The target is an MchS3 family protein from Erwiniaceae.

Target sequence: MKWKKIYLPGIIALTSLSVHAPPMNIEKKLASVEVFSMGFNGFIAKKMPEQLIYEEALENKNSDSIFKKVIENPDSTPESKAYAACGLWKKNLLNDINPDEILMKKMVTVLRGDILQRESLGSIIHSIKIHGCH

Starting minibinder sequence: DPGRERLNFLYDPDLTLDESVEAKLSRLRERTGAEIPPAVRQLVREGFRALHDYAAEHGPDAAQRLSAQ

Predicted structure:
Amino acid sequence: MKWKKIYLPGIIALTSLSVHAPPMNIEKKLASVEVFSMGFNGFIAKKMPEQLIYEEALENKNSDSIFKKVIENPDSTPESKAYAACGLWKKNLLNDINPDEILMKKMVTVLRGDILQRESLGSIIHSIKIHGCH
Amino acid sequence: DPGRERLNFLYDPDLTLDESVEAKLSRLRERTGAEIPPAVRQLVREGFRALHDYAAEHGPDAAQRLSAQ
């Protein structure tokens, strides 16, 4: 009997050539930020990467839903919730949100220009409601 | 009440880049009472890297004068 005529060129599983994990979506990127900063830092004259993530989320067609989900998600950082409150304020939706007292007492790491400090989320939301988000 | 600290970077010719960064991060932790976020730690490192590169190029006295402004 003749040897089988089928020879297999090497079977190559070339299915996934990406060595990268799929990029996180903008909602997940925003939810994990660890500093709240708006405007240019006072030393390098650059926006923080966290603000760039916030600005991308703000431009998303689903921005209202993204910000509401960030505030409602217990795993989102207090800093992300400060950004989300800022975004909802710009959309005229911040007064629709009523965070509970435990959430309002969480501390937020804030970079204001070149000053690093800690502020409560409640104080930040109150200030945004009165003065806006700059 | 709010522990706060300025992110200013004074050049010290007796410190390495790593020593300068850790001294500043230690000061920031002490003043704020909190861990320093990765993005702020990176900002501190970039600030001192720029000063140490400037000192290597223009001399330590020039870097001290620049950082004291």

All structures and effects described here are computational predictions, and none has been confirmed by experiment.

The first variant, E5V+L7K, changes the binder's strand and the loop after it, and is predicted to be harmful. Originally, Glu5 and Leu7 make backbone hydrogen bonds with target Leu116 and Asp114, and Leu7 also rests against target Leu111. Now the binder shifts: Val5 only grazes target Phe40, Asn41 and Gly42, and Lys7 finds no stable partner. A charge beside target Leu111 may unsettle the strand pairing, though the two substitutions cannot be separated here.

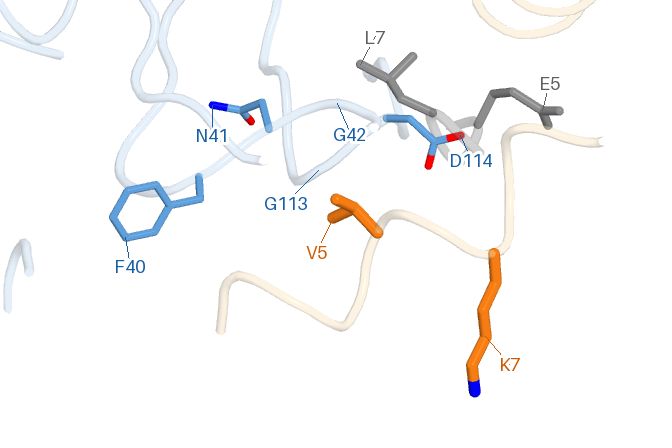
E5V+L7K near target Phe40, Asn41, Gly42 and Asp114, with the old binder overlaid on the new pose, old side chains gray, new ones orange and target residues blue. Only one of the repeated predictions is pictured each time, with dashes for its possible hydrogen bonds; a bond that most other predictions lack is treated as absent in the text.

R6K, in the strand, leaves predicted affinity about the same. Lysine keeps the salt bridge that arginine makes with target Asp114 but gives up the contact with target Ile115, suggesting that the charge matters more. Arg6 stays.

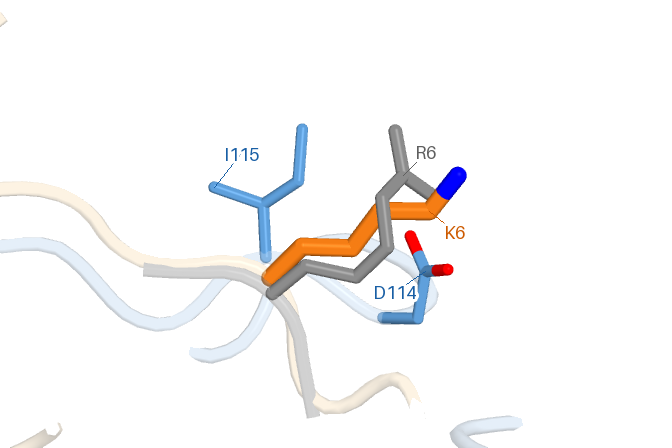
R6K beside target Asp114 and Ile115.

With E5F, predicted affinity is lower. The backbone hydrogen bond to target Leu116 survives, but binder Thr32, Ala34 and Leu43 lose contact with target Leu116, Arg118 and Ile44, respectively, while binder Ala50 and Leu66 reach target Phe43. The ring may change how the helices sit, at a net cost.

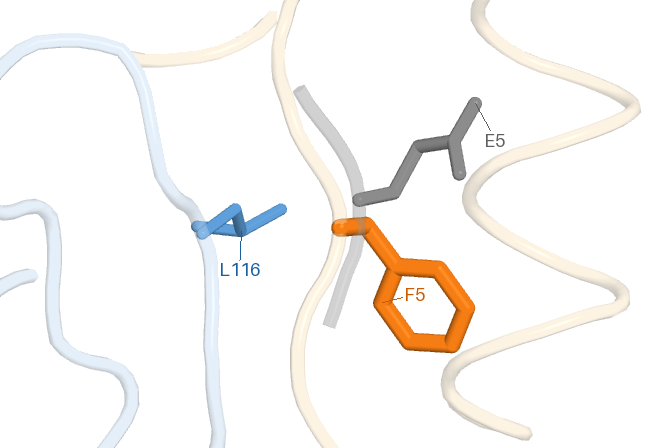
E5F with target Leu116.

The double strand substitution E5L+R6N is strongly disfavored by the calculation. The binder can no longer be placed reliably, so there are no new contacts to interpret. Asparagine cannot replace the salt bridge from Arg6 to target Asp114, but losing Glu5 may also contribute.

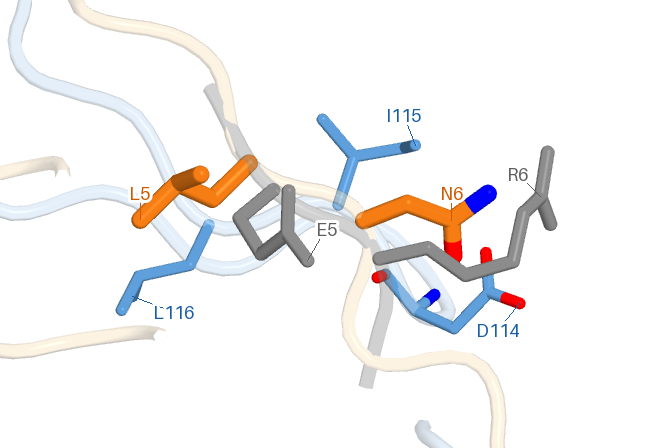
E5L+R6N with target Asp114, Ile115 and Leu116.

G47S, in the second helix, is predicted to be helpful and gives the best design so far. Like the glycine, Ser47 only brushes target Phe43 and Ile44. The gains come elsewhere: binder Phe9 meets target Gly42, binder Leu43 meets target Lys46, and binder Ala50 meets target Phe43. Replacing a flexible glycine may steady the helix against this target loop.

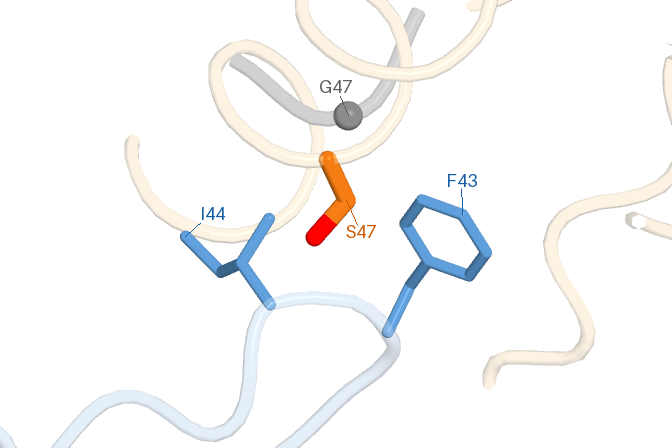
G47S near target Phe43 and Ile44.

On that background, R6L lowers predicted affinity. Leucine still touches target Asp114, but the salt bridge and the contact with target Ile115 are gone. Since lysine also loses Ile115 and is tolerated, the missing positive charge is the likelier cause.

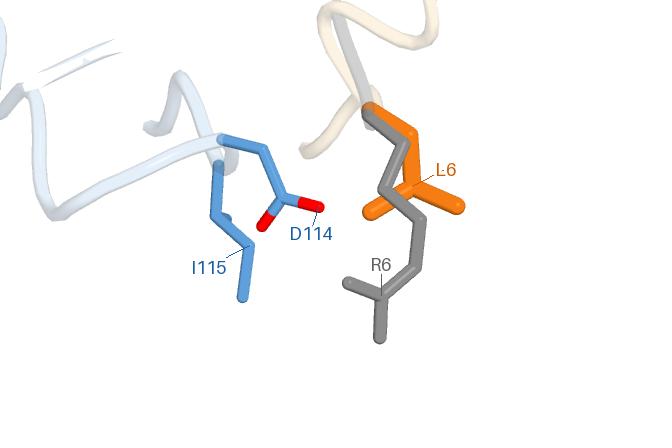
R6L beside target Asp114 and Ile115.

E46L, in the second helix, is predicted to be very harmful. Binder Glu46 lies against target Ile44 and forms a salt bridge with target Lys46, and leucine preserves only the first interaction. Binder Leu43 also trades its contact with target Lys46 for one with Gly42. Hydrophobic contact seems a poor replacement for the charge pair.

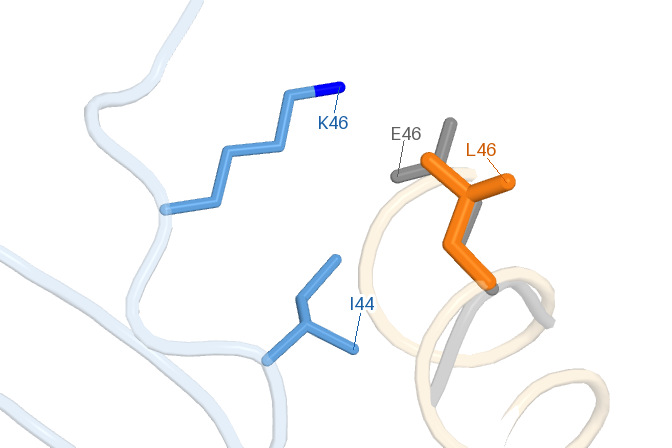
E46L with target Ile44 and Lys46.

P37L, in the loop between the helices, makes predicted affinity much lower. The proline sits against target Glu34 and Thr109, whereas the leucine variant has no dependable binding geometry. Proline restricts the backbone, so it may hold the turn that presents both helices to the target.

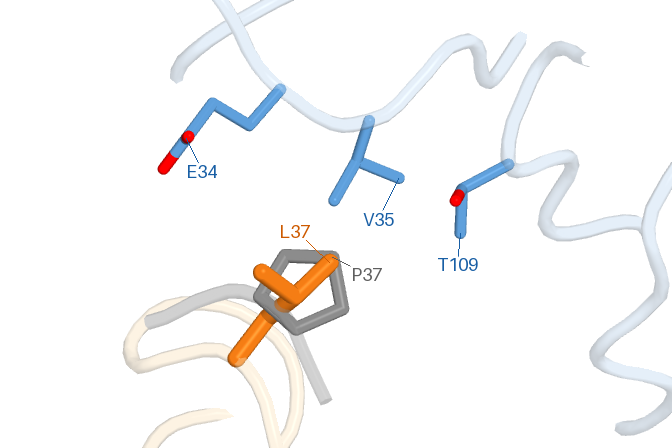
P37L near target Glu34, Val35 and Thr109.

A39S+L43F, both in the second helix, is favored by the calculation and becomes the best design so far. Where Ala39 hardly reaches the target, Ser39 touches its Pro49 and hydrogen bonds to its Glu50. Binder Phe43 keeps the leucine's contacts with target Asn41, Ile44, Lys46 and Met48 and adds Gly42 and Leu111, as though the ring fills this site better. Binder Phe9 and Leu66 let go of target Gody42 and Phe43. This variant alone cannot say which substitution is responsible.

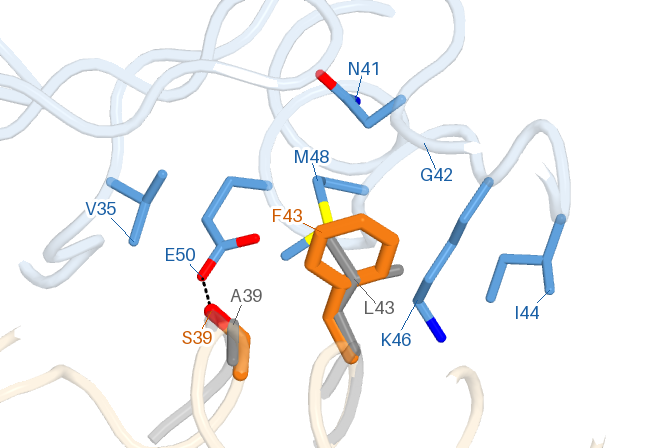
A39S+L43F among target Val35, Asn41, Gly42, Ile44, Lys46, Met48 and Glu50.

E46Y is disfavored by the calculation. The salt bridge to target Lys46 disappears, and tyrosine only skims that residue and target Ile44. A new hydrogen bond from binder Arg4 to target Gln117 apparently does not make up for the lost charge.

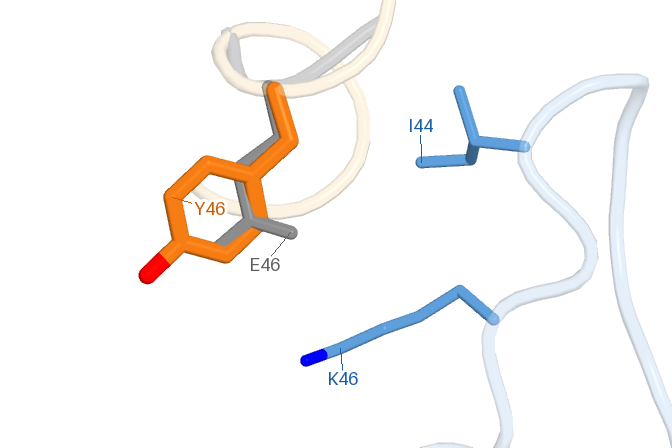
E46Y with target Ile44 and Lys46.

E46D is predicted to be harmless. Although one carbon shorter, aspartate still forms the salt bridge with target Lys46, supporting the idea that charge counts for more than length here. With no clear gain, Glu46 is kept.

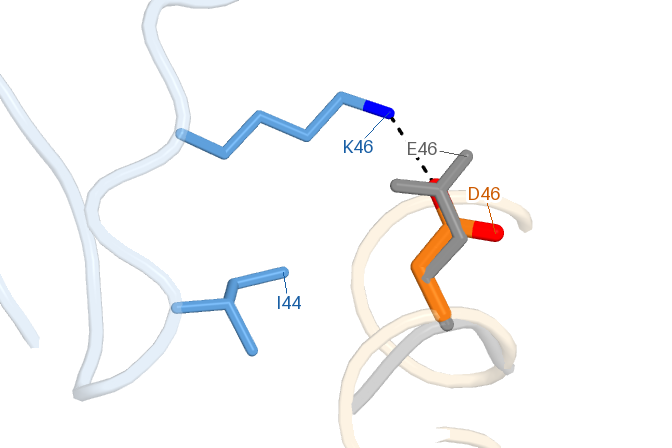
E46D beside target Ile44 and Lys46.

With T32L, in the first helix, predicted affinity is higher, and this is now the best design so far. Threonine touches only target Leu116, while leucine reaches target Arg118 as well. A larger nonpolar side chain plausibly suits both the target leucine and the aliphatic part of the arginine, and leucine is also generally more comfortable in a helix.

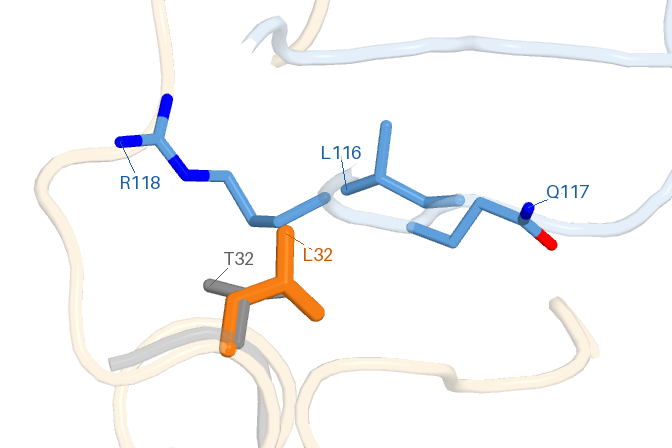
T32L with target Leu116, Gln117 and Arg118.

P38R, at the start of the second helix, is neutral in the calculation and is not carried forward. Pro38 has only a glancing contact with target Glu34, and arginine makes no lasting contact despite that nearby negative charge. Unlike its neighbor Pro37, this proline appears dispensable.

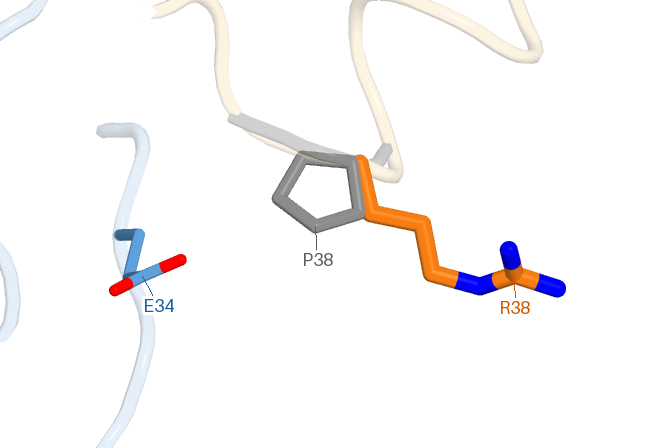
P38R near target Glu34.

E46D, now in the design carrying Leu32, again leaves predicted affinity essentially unchanged. Aspartate loses the glutamate's close packing against target Lys46 but holds the salt bridge, which seems to be enough. Glu46 remains.

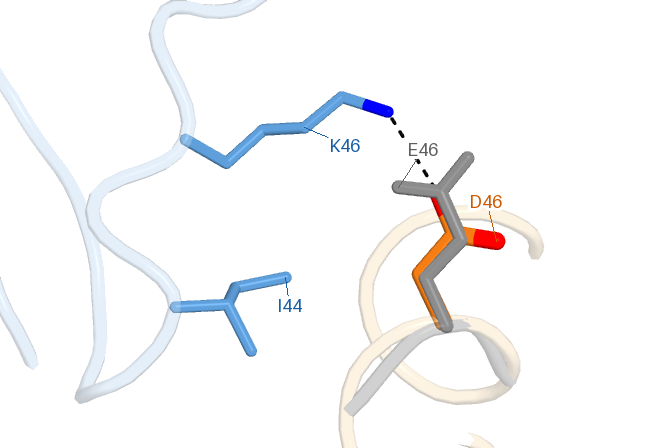
E46D with target Ile44 and Lys46.

S47L is predicted to be harmful. In the best design so far, Ser47 rests on target Phe43, and leucine extends that contact to target Ile44. However, binder Phe9 comes away from target Phe43, and binder Phe43 from target Gly42. The extra bulk probably crowds the binder's aromatic residues off this loop.

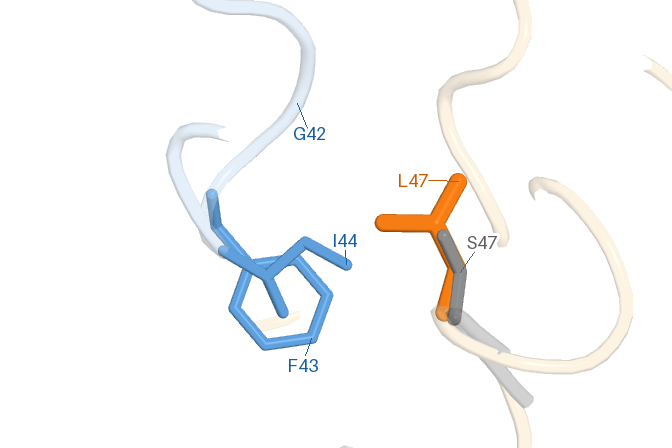
S47L near target Gly42, Phe43 and Ile44.

The reversion S39A is predicted to be harmless. Alanine gives up the contact with target Pro49 and the hydrogen bond to target Glu50 at no apparent cost. That points to L43F as the main source of the earlier joint gain, although Ser39 stays in the design.

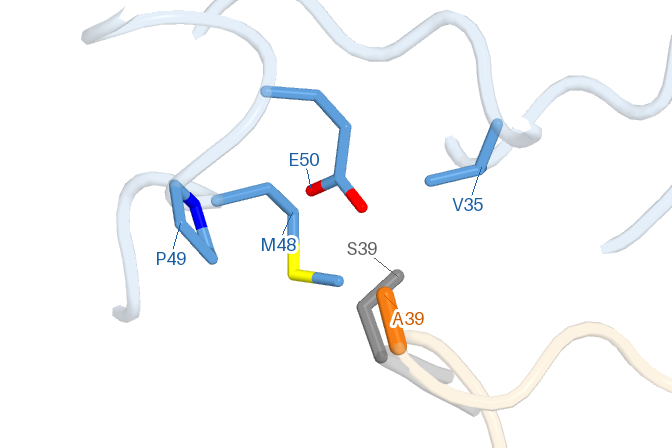
S39A among target Val35, Met48, Pro49 and Glu50.

S39Q makes little difference to predicted affinity and is not kept. Glutamine leans on target Glu50 without the serine's hydrogen bond or its contact with target Pro49, and binder Phe43 loses touch with target Gly42. Position 39 seems to accept quite different side chains.

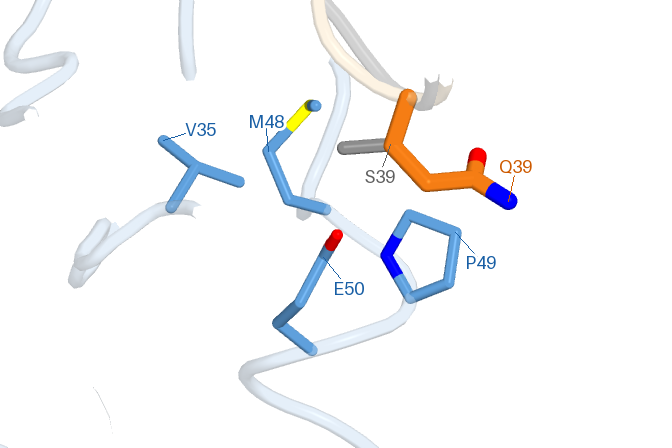
S39Q among target Val35, Met48, Pro49 and Glu50.

For L28F+E46L, with one substitution in each helix, predicted affinity is far lower. Phe28 contacts target Leu116 as the leucine does, but binder Leu46 loses the salt bridge and scarcely reaches target Ile44 and Lys46. Binder Arg6 and Pro37 also part from target Ile115 and Thr109, respectively. E46L alone is strongly disfavored in an earlier background and could explain the drop, leaving the effect of L28F unknown.

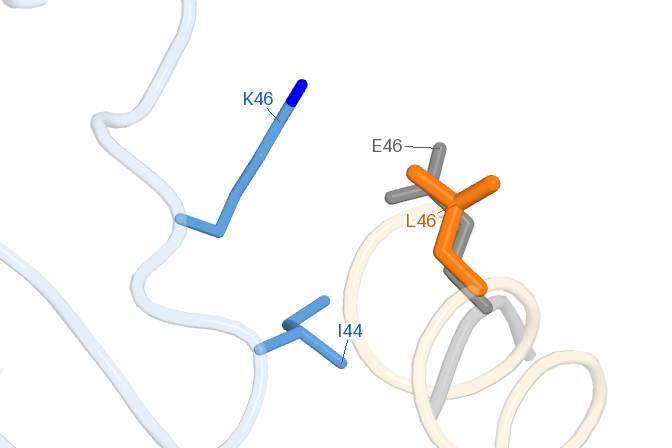
The E46L substitution with target Ile44 and Lys46.

R4K, in the strand, is neither favored nor disfavored by the calculation. Lysine lies across target Ile115 and Gln117 just as arginine does, so either long, basic side chain seems to serve. Arg4 is retained.

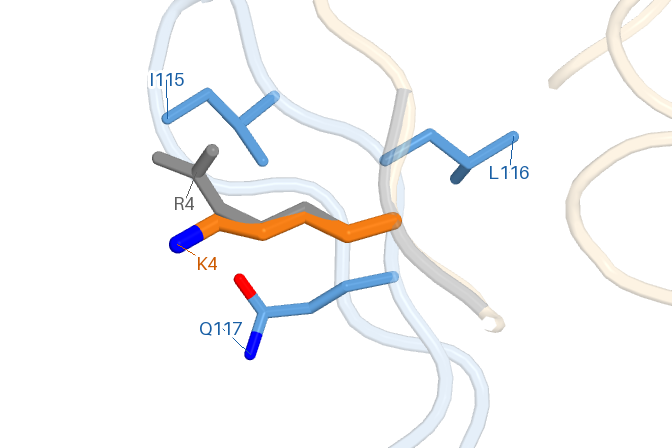
R4K with target Ile115, Leu116 and Gln117.

The best design overall carries T32L+A39S+L43F+G47S. Its predicted affinity is much higher than that of the starting design, and its interface is modelled with confidence.

Final sequence: DPGRERLNFLYDPDLTLDESVEAKLSRLRERLGAEIPPSVRQFVRESFRALHDYAAEHGPDAAQRLSAQ

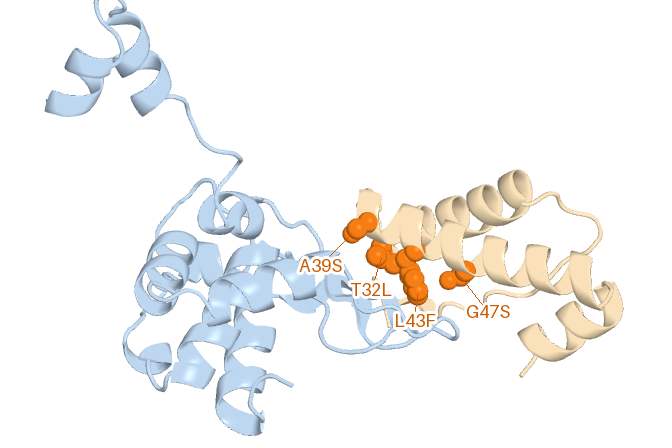
The whole final complex, with the target pale blue, the binder pale orange and side chains that differ from the start as orange spheres.

The predictions favor a binder that pairs its backbone with the target's strand, through hydrogen bonds from binder Gly3, Glu5 and Leu7 to target Arg118, Leu116 and Asp114. Nonpolar side chains at binder positions 28, 32 and 40 gather around target Leu116, with leucine preferred to threonine at 32. Against the target loop from Asn41 to Met48, the calculation favors phenylalanine at binder position 43 and serine over glycine or leucine at 47, with binder Phe9, Ala50 and Leu51 also covering target Phe43. Two charge pairs complete the interface: arginine or lysine at binder position 6 for target Asp114, and glutamate or aspartate at binder position 46 for target Lys46.

The predictions argue against removing either charge, putting leucine in place of binder Pro37, or adding bulk at position 47. Every variant with a hydrophobic replacement for binder Glu5 is also disfavored, though only E5F is tested alone. Binder positions 4, 38 and 39 tolerate the substitutions tried, without a predicted gain from any of them on its own.